# Reading a Nanobody Interface on an Isochorismatase-like Protein

The target, an isochorismatase-like domain-containing protein: MTSTTLREISTLPTTPAALSDATVILVDYQNTYTRGVMELDGWEAALDEAATLLARARSEGATVIHVMHDGGEGSPYDLQQDIGRIHERVAPAPGEEVVVKTAPNSFVGTRLGELVDAAGHQDVVVAGFMTHMCVTFTAEGAFLRGNSPTVVAAACATRPLPSVAGPVTAAEQHRAALATIGDLYAVVVGTAAELG

The starting nanobody: EVQLVESGGGLVQAGGSLRLSCAASGFRYRFLYKYWYRQAPGKEREWVAAIILNIFTDYADSVKGRFTISRDNSKNTVYLQMNSLKPEDTAVYYCNVQRMLDSDDVEEYWGQGTQVTVSS

Predicted structure:
Amino acid sequence: MTSTTLREISTLPTTPAALSDATVILVDYQNTYTRGVMELDGWEAALDEAATLLARARSEGATVIHVMHDGGEGSPYDLQQDIGRIHERVAPAPGEEVVVKTAPNSFVGTRLGELVDAAGHQDVVVAGFMTHMCVTFTAEGAFLRGNSPTVVAAACATRPLPSVAGPVTAAEQHRAALATIGDLYAVVVGTAAELG
Amino acid sequence: EVQLVESGGGLVQAGGSLRLSCAASGFRYRFLYKYWYRQAPGKEREWVAAIILNIFTDYADSVKGRFTISRDNSKNTVYLQMNSLKPEDTAVYYCNVQRMLDSDDVEEYWGQGTQVTVSS
């Protein structure tokens, strides 16, 4: 038994975005998360799903925007090194914008908002790394701007983290983040196949 | 074109009720910041009610307990239910909707207004 969500209280829609009338935002699918100190649990499966989502987005006429985090020289997010580059499975194609950010919310200090508005779709699909961080805060950002976000759970991944209440596994972190997102900010679907 | 159209105003006896509607069209965005304002003859426009993030409501002291703001997301419409009306509620009522574009940048729209007249 679970509580009534804020979305239910607010009578917000339960229908996910349709790719023919949506902007797809791919968040931080960088090599950062595929090896080394930032390696995520389940990143391969998430990238497989992201590639499926991206292929559908391209074939169905969605506007596609890629976001990457710049952590500066020598960091795991060093954009001048291979470690900071967008993974090949979801490499940008001509006509797809790439937005560089320095905060978890992809709208902060970037032109992402201008690009989303120019595309003209109310619906926004958000997927990326990490579920609890940039995905969560980007979904909130889109929601607060008046867009209708949908998050694709299988295209997202995260990692285990410590907490004062005891360590949290990657699976627990992922589920908790999805619950947080789905409480108010977005419709959450399991896979890209559930998008319209 | 972006349009807000108020309706539901009119003449009513003191103690009566009216329900105002404000329908938004020409938008493809959800408005998370919705307000009602009113302006009586010879007075400055004053805030009446707000619904924020589709959940949080707040009211001016002069209408609290008598007025209720609500919305219907499927119709992109905001409402003001006005009960126990008083002559001092006589005014032109305006809806106002906003979306946040950036931390310092807000997109704002106003309706044309609808007249409410409360006779004693």

At the outset, the binder's CDR1 lies along the target's Gly120 and Phe143 through Ser148, while CDR3 meets Asp117 and Arg145. CDR2 and the framework reach the target's N-terminal stretch, from Leu6 to Thr11. Numbering is sequential along each chain, with no antibody scheme.

Every structure and outcome here is a model's prediction, not an experimental measurement. Each round alters the reference, the best design so far. Changed residues are always the binder's, and the residues they touch are the target's.

## 1. Y29L + R30S

In CDR1, Tyr29 rests on Gly146 and Asn147, while Arg30 touches Leu12 and hydrogen-bonds to Gly146 and Ser148. Can smaller residues serve?

The variant ranks far lower, with no reliable pose. Shrinking both probably removes too much contact surface.

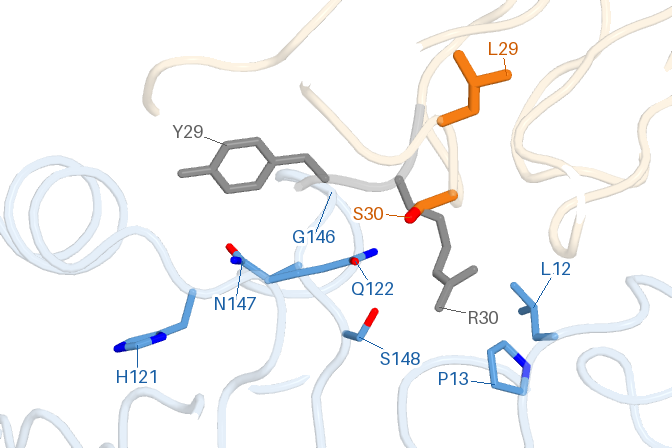
Y29L + R30S laid onto the reference pose near Gly146 and Ser148, with old side chains gray, new ones orange and target residues blue. These views use one predicted model apiece and draw its polar contacts as dashes; the description keeps to bonds found in a majority of the models.

## 2. R28H + I55A

Arg28 hydrogen-bonds to the Gly120 backbone, and Ile55 in CDR2 leans on Leu6. What happens when both shorten?

A predicted gain results, giving a new reference. His28 nestles against Asp117, Gly120 and His121, while Ala55 only grazes the target. The binder's Leu53 and Asn54 gain hydrogen bonds to Ser10 as Arg71 loses its own, so CDR2 may be reseating.

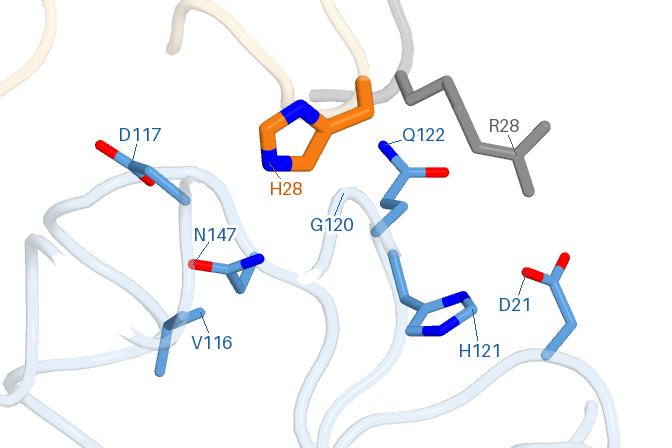
R28H near Asp117, Gly120 and His121.

## 3. L53F + F56Q

Leu53 touches Phe143 and hydrogen-bonds to Ser10; Phe56 contacts Ile9. Does it matter where CDR2 carries its ring?

The ranking is essentially unchanged, and the reference stays. Phe53 reaches Phe143 and Leu184, perhaps offsetting lost hydrogen bonds and Gln56's lack of steady contact.

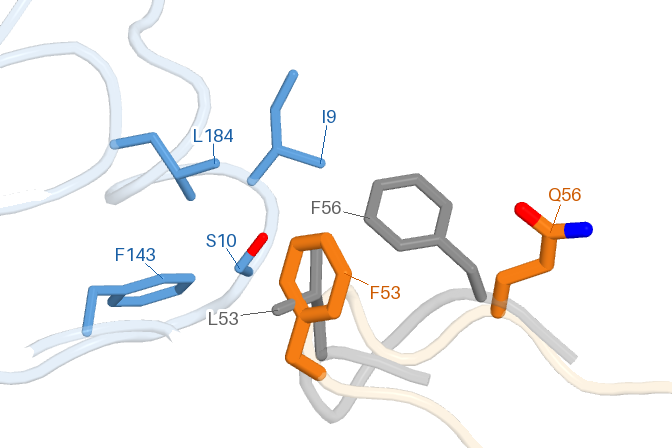
L53F + F56Q with Ile9, Phe143 and Leu184.

## 4. Y29K + F56I

Tyr29 covers Gly146, and Phe56 sits on Ile9. How does the design fare without these rings?

It ranks far worse and cannot be placed confidently. Flexible lysine may cover a glycine less well than a flat ring does, though Ile56 could contribute.

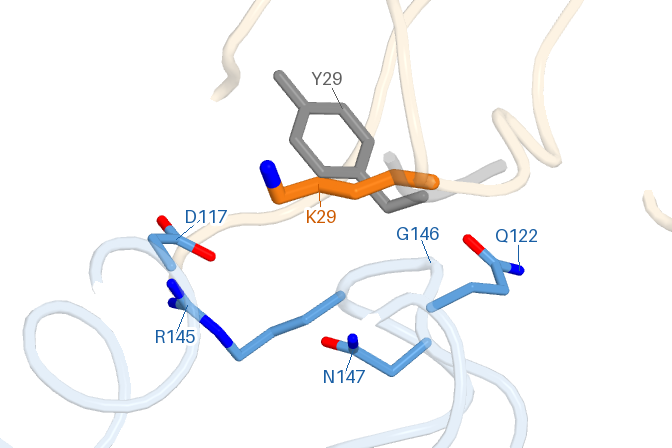
Y29K near Gln122 and Gly146.

## 5. L32P + A55V

Leu32 in CDR1 contacts Phe143 and Leu144, while Ala55 skims Ile9 and Ser10. What do proline and valine bring?

The pair ranks higher and becomes the reference. Pro32 keeps Leu144, Val55 settles on Ser10, and the binder's Arg30 gains a hydrogen bond to Gln122. Proline may stiffen the loop while valine fills space, but their effects cannot be separated.

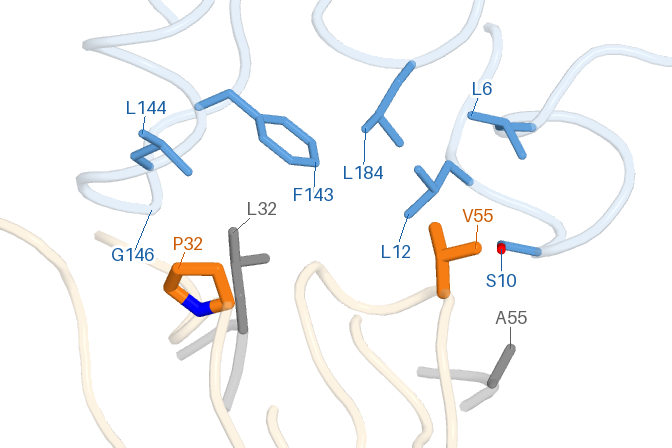
L32P + A55V with Ser10, Phe143 and Leu144.

## 6. H28Q + L101D

His28 touches Gly120, and the backbone of Leu101 in CDR3 hydrogen-bonds to Arg145. Would an acid suit that positive neighbor?

The predicted loss is large. Gln28 still meets Gly120, but Asp101 loses the hydrogen bond. The binder's Asp102 gains a salt bridge to Arg145, which apparently does not compensate.

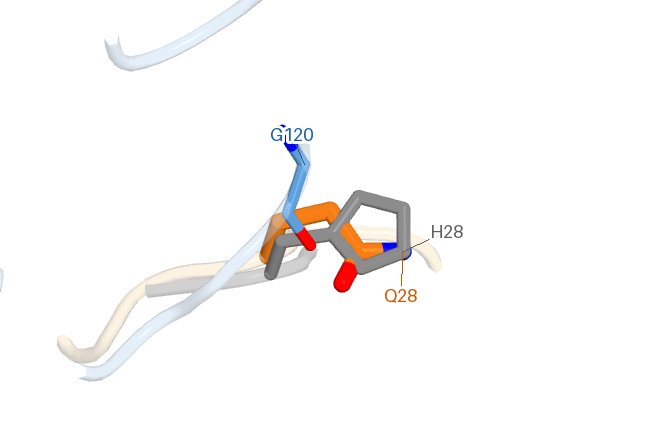
H28Q beside Gly120.

## 7. H28K + R30N + I52P

His28 lies on Gly120, Arg30 bonds to Gln122 and Gly146, and Ile52 in CDR2 has no steady partner. What follows from replacing all three?

This design ranks lower. Lys28 keeps Gly120, and Asn30 hydrogen-bonds to Gln122, Gly146 and Ser148. However, the binder's Leu53 leaves Phe143 and Val55 leaves Ser10, suggesting that Pro52 distorts CDR2 without touching the target.

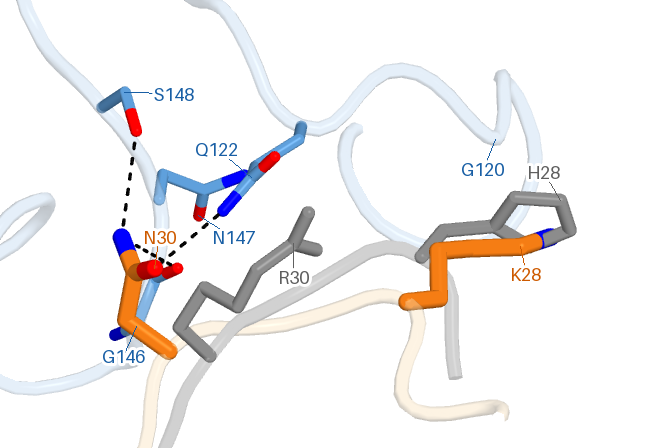
H28K + R30N with Gly120, Gln122, Gly146 and Ser148.

## 8. V55T + R99T + L101D

Val55 touches Ser10. In CDR3, Arg99 forms a salt bridge with Asp117 and, like Leu101, hydrogen-bonds to Arg145. Arg99 also brings like charges together there, so is removing it worthwhile?

The variant ranks far worse, without a dependable pose. Losing the salt bridge is a plausible cause, but L101D has already accompanied a large loss.

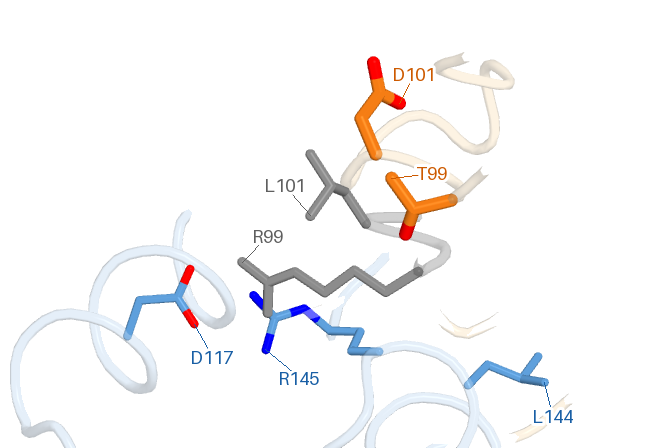
R99T + L101D near Asp117 and Arg145.

## 9. Y29D + P32H + L101S

Tyr29, Pro32 and Leu101 meet Gly146, Leu144 and Arg145, respectively. Can more polar residues do their jobs?

A large predicted loss follows, and the binding mode is uncertain. This stretch may need nonpolar cover.

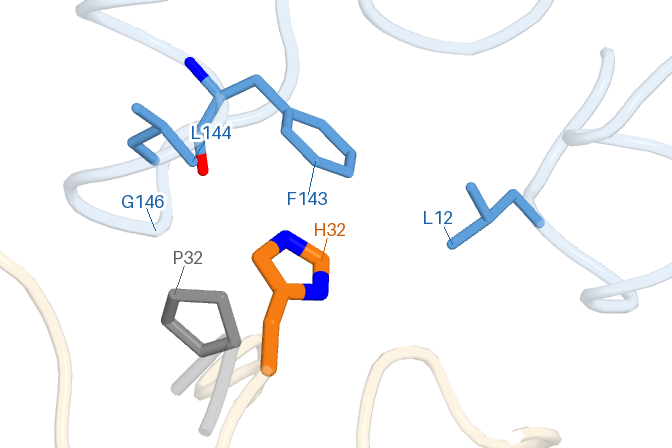
P32H near Phe143, Leu144 and Gly146.

## 10. R30Y + P32Q

Arg30 bonds to Gln122 and Gly146, and Pro32 rests on Leu144. How do tyrosine and glutamine compare?

They rank far lower, with no trustworthy placement. Glutamine's amide may suit Leu144 poorly, or tyrosine may crowd the loop.

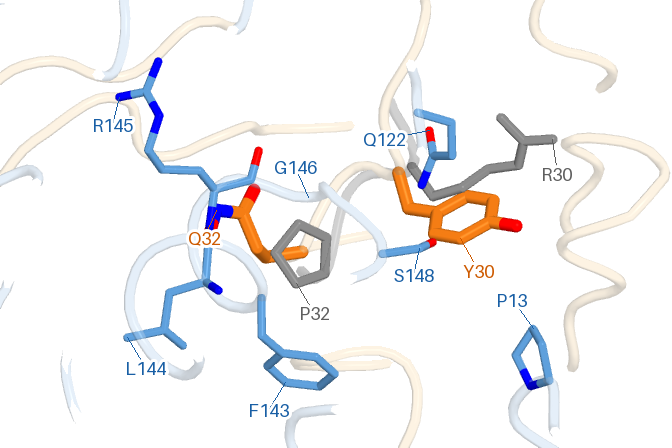
R30Y + P32Q near Gln122, Leu144 and Gly146.

## 11. Y29F + R99T

Tyr29 lies against Gly146, and Arg99 pairs with Asp117. What if one loses its hydroxyl and the other its charge?

The design ranks far worse and finds no convincing pose. Since phenylalanine preserves the ring, suspicion falls mainly on Thr99.

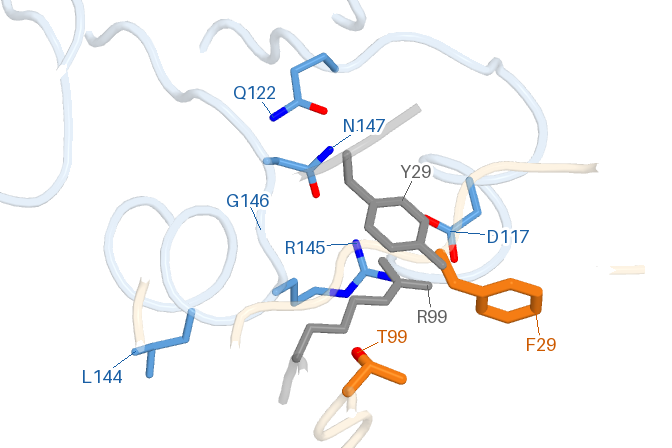
Y29F + R99T with Asp117, Arg145 and Gly146.

## 12. Y29N + Y33F

Tyr29 contacts Gly146, while Tyr33, also in CDR1, only brushes Leu144. Where does this pair leave the ranking?

It is a predicted loss. Phe33 makes firmer contact with Leu144, but Asn29 merely grazes Gln122, and the binder's Arg30 loses its hydrogen bond there. Giving up the ring at 29 probably outweighs the added packing.

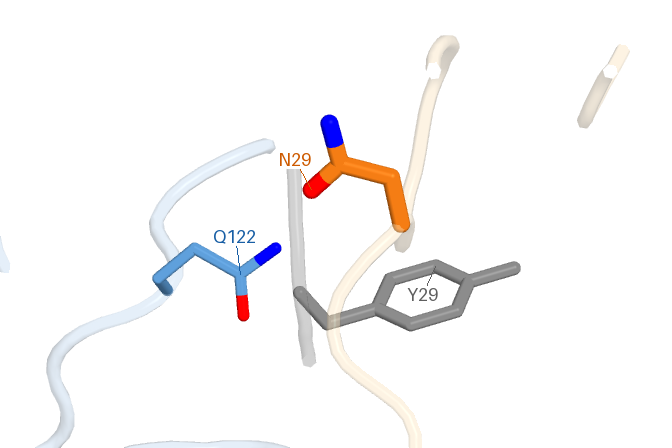
Y29N near Gln122, with the old binder laid onto the new pose.

## 13. R99Y + L101F

Arg99 engages Asp117 and Arg145, and Leu101 also bonds to Arg145. Could two aromatics take over?

The result ranks far lower, its pose unresolved. Rings can stack against arginine, but neither supplies a positive charge for Asp117.

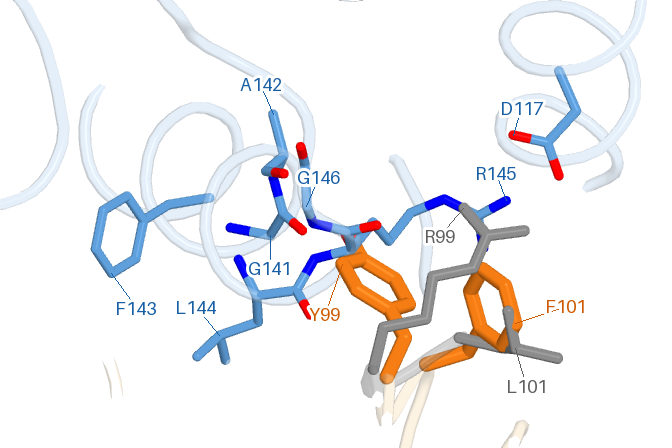
R99Y + L101F laid onto the reference pose near Asp117 and Arg145.

## 14. R99Y + L101Q

With Arg99's salt bridge and Leu101's hydrogen bond again at stake, does glutamine at 101 make a difference?

This too is a large predicted loss with no credible pose. The shared replacement of Arg99 is the simplest explanation.

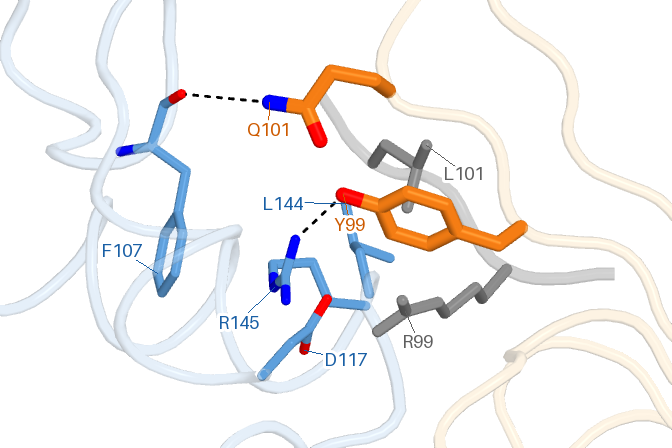
R99Y + L101Q near Phe107, Asp117 and Arg145.

## 15. Y29H + P32E

Tyr29 covers Gly146, and Pro32 touches Leu144. Will a smaller ring and an acid fit?

They rank far worse, leaving the pose in doubt. Burying glutamate against leucine is probably costly, though histidine may share the blame.

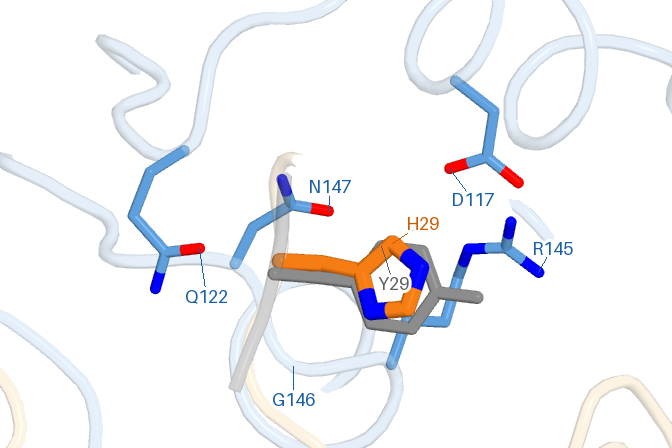
Y29H near Gln122, Gly146 and Asn147.

## 16. H28K + V55I + D105T

His28 meets Gly120, Val55 meets Ser10, and Asp105 in CDR3 has no steady contact. What do these three changes do?

Together they rank lower. Lys28 hydrogen-bonds to Gly120 and Gln122, Ile55 adds Leu6, and Thr105 stays unengaged. The binder's Arg30 lets go of Gln122, but the contacts do not clearly explain the loss.

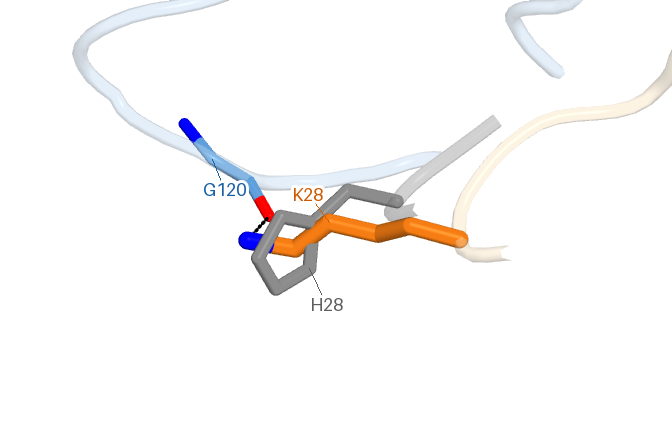
H28K beside Gly120.

## 17. F56Y + R99L

Phe56 now leans on Leu6, and Arg99 pairs with Asp117. Can tyrosine and leucine stand in?

The predicted loss is large, with no settled pose. Leucine can mimic arginine's hydrocarbon stem but not its charge, again pointing to the salt bridge.

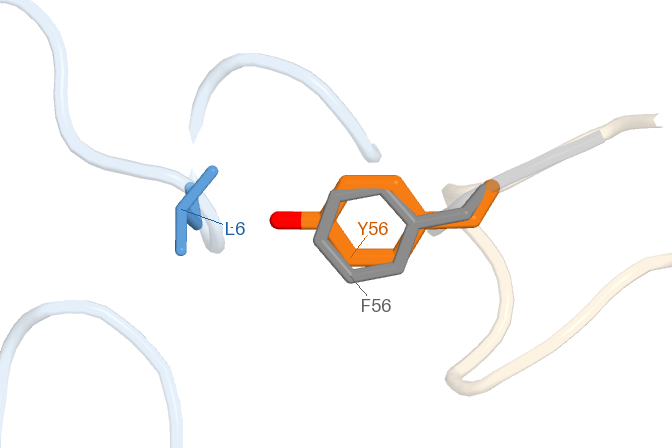
F56Y laid onto the reference pose beside Leu6.

## 18. R30N + Y33W + M100W

Arg30 bonds to Gln122 and Gly146, and Tyr33 brushes Leu144. Met100 in CDR3 touches Leu144 and shares a backbone hydrogen bond with it. Is there room for two tryptophans?

The variant ranks better and becomes the reference. Trp100 keeps that bond and spreads across Phe107, Val108, Gly141, Leu144 and Arg145. Trp33 presses on Leu144, Asn30 retains only the Gly146 backbone bond, and the binder's Asp102 gains a hydrogen bond to Gly109. Greater nonpolar burial is the likely benefit, though no change is tested alone.

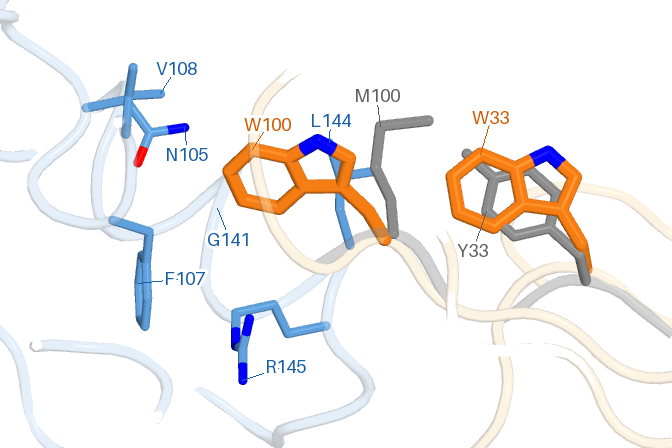
Y33W + M100W with Phe107, Val108, Gly141, Leu144 and Arg145.

## What this target wants

The best design carries R28H + R30N + L32P + Y33W + I55V + M100W. It ranks far higher than the start, with a confidently predicted interface.

Its sequence: EVQLVESGGGLVQAGGSLRLSCAASGFHYNFPWKYWYRQAPGKEREWVAAIILNVFTDYADSVKGRFTISRDNSKNTVYLQMNSLKPEDTAVYYCNVQRWLDSDDVEEYWGQGTQVTVSS

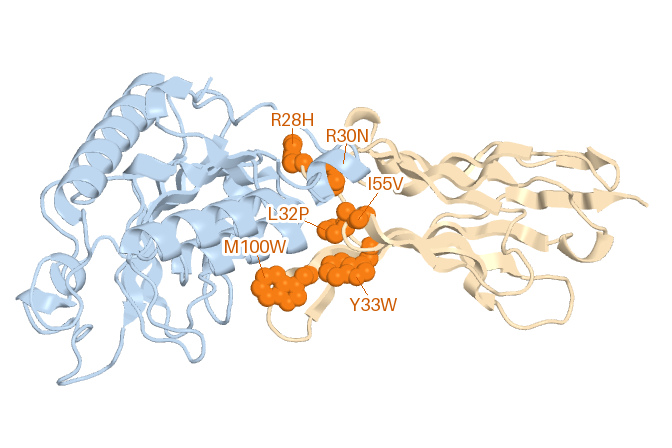
The final complex, with the target pale blue, the binder pale orange and side chains that differ from the start as orange spheres.

Because changes always come in groups, each preference is an inference. The predictions favor nonpolar cover around the target's Phe143 and Leu144: compact proline at binder position 32, large aromatics at 33 and 100, and a hydrophobic residue at 53. They also favor Arg99 opposite the target's Asp117, Tyr29 over Gly146 and His28 against Gly120.

Hydrogen bonds through the binder's backbone at 30, 100 and 101 hold the target's Leu144 through Gly146, while framework Arg71 secures Ser10. Position 30 accommodates arginine or asparagine, and 101 fares best as leucine.

The predictions argue against polar or charged residues at 32 and against replacing Tyr29, Arg99 or Leu101, since every variant making such a change ranks lower. A new hydrogen bond or salt bridge is not enough by itself to bring a predicted gain.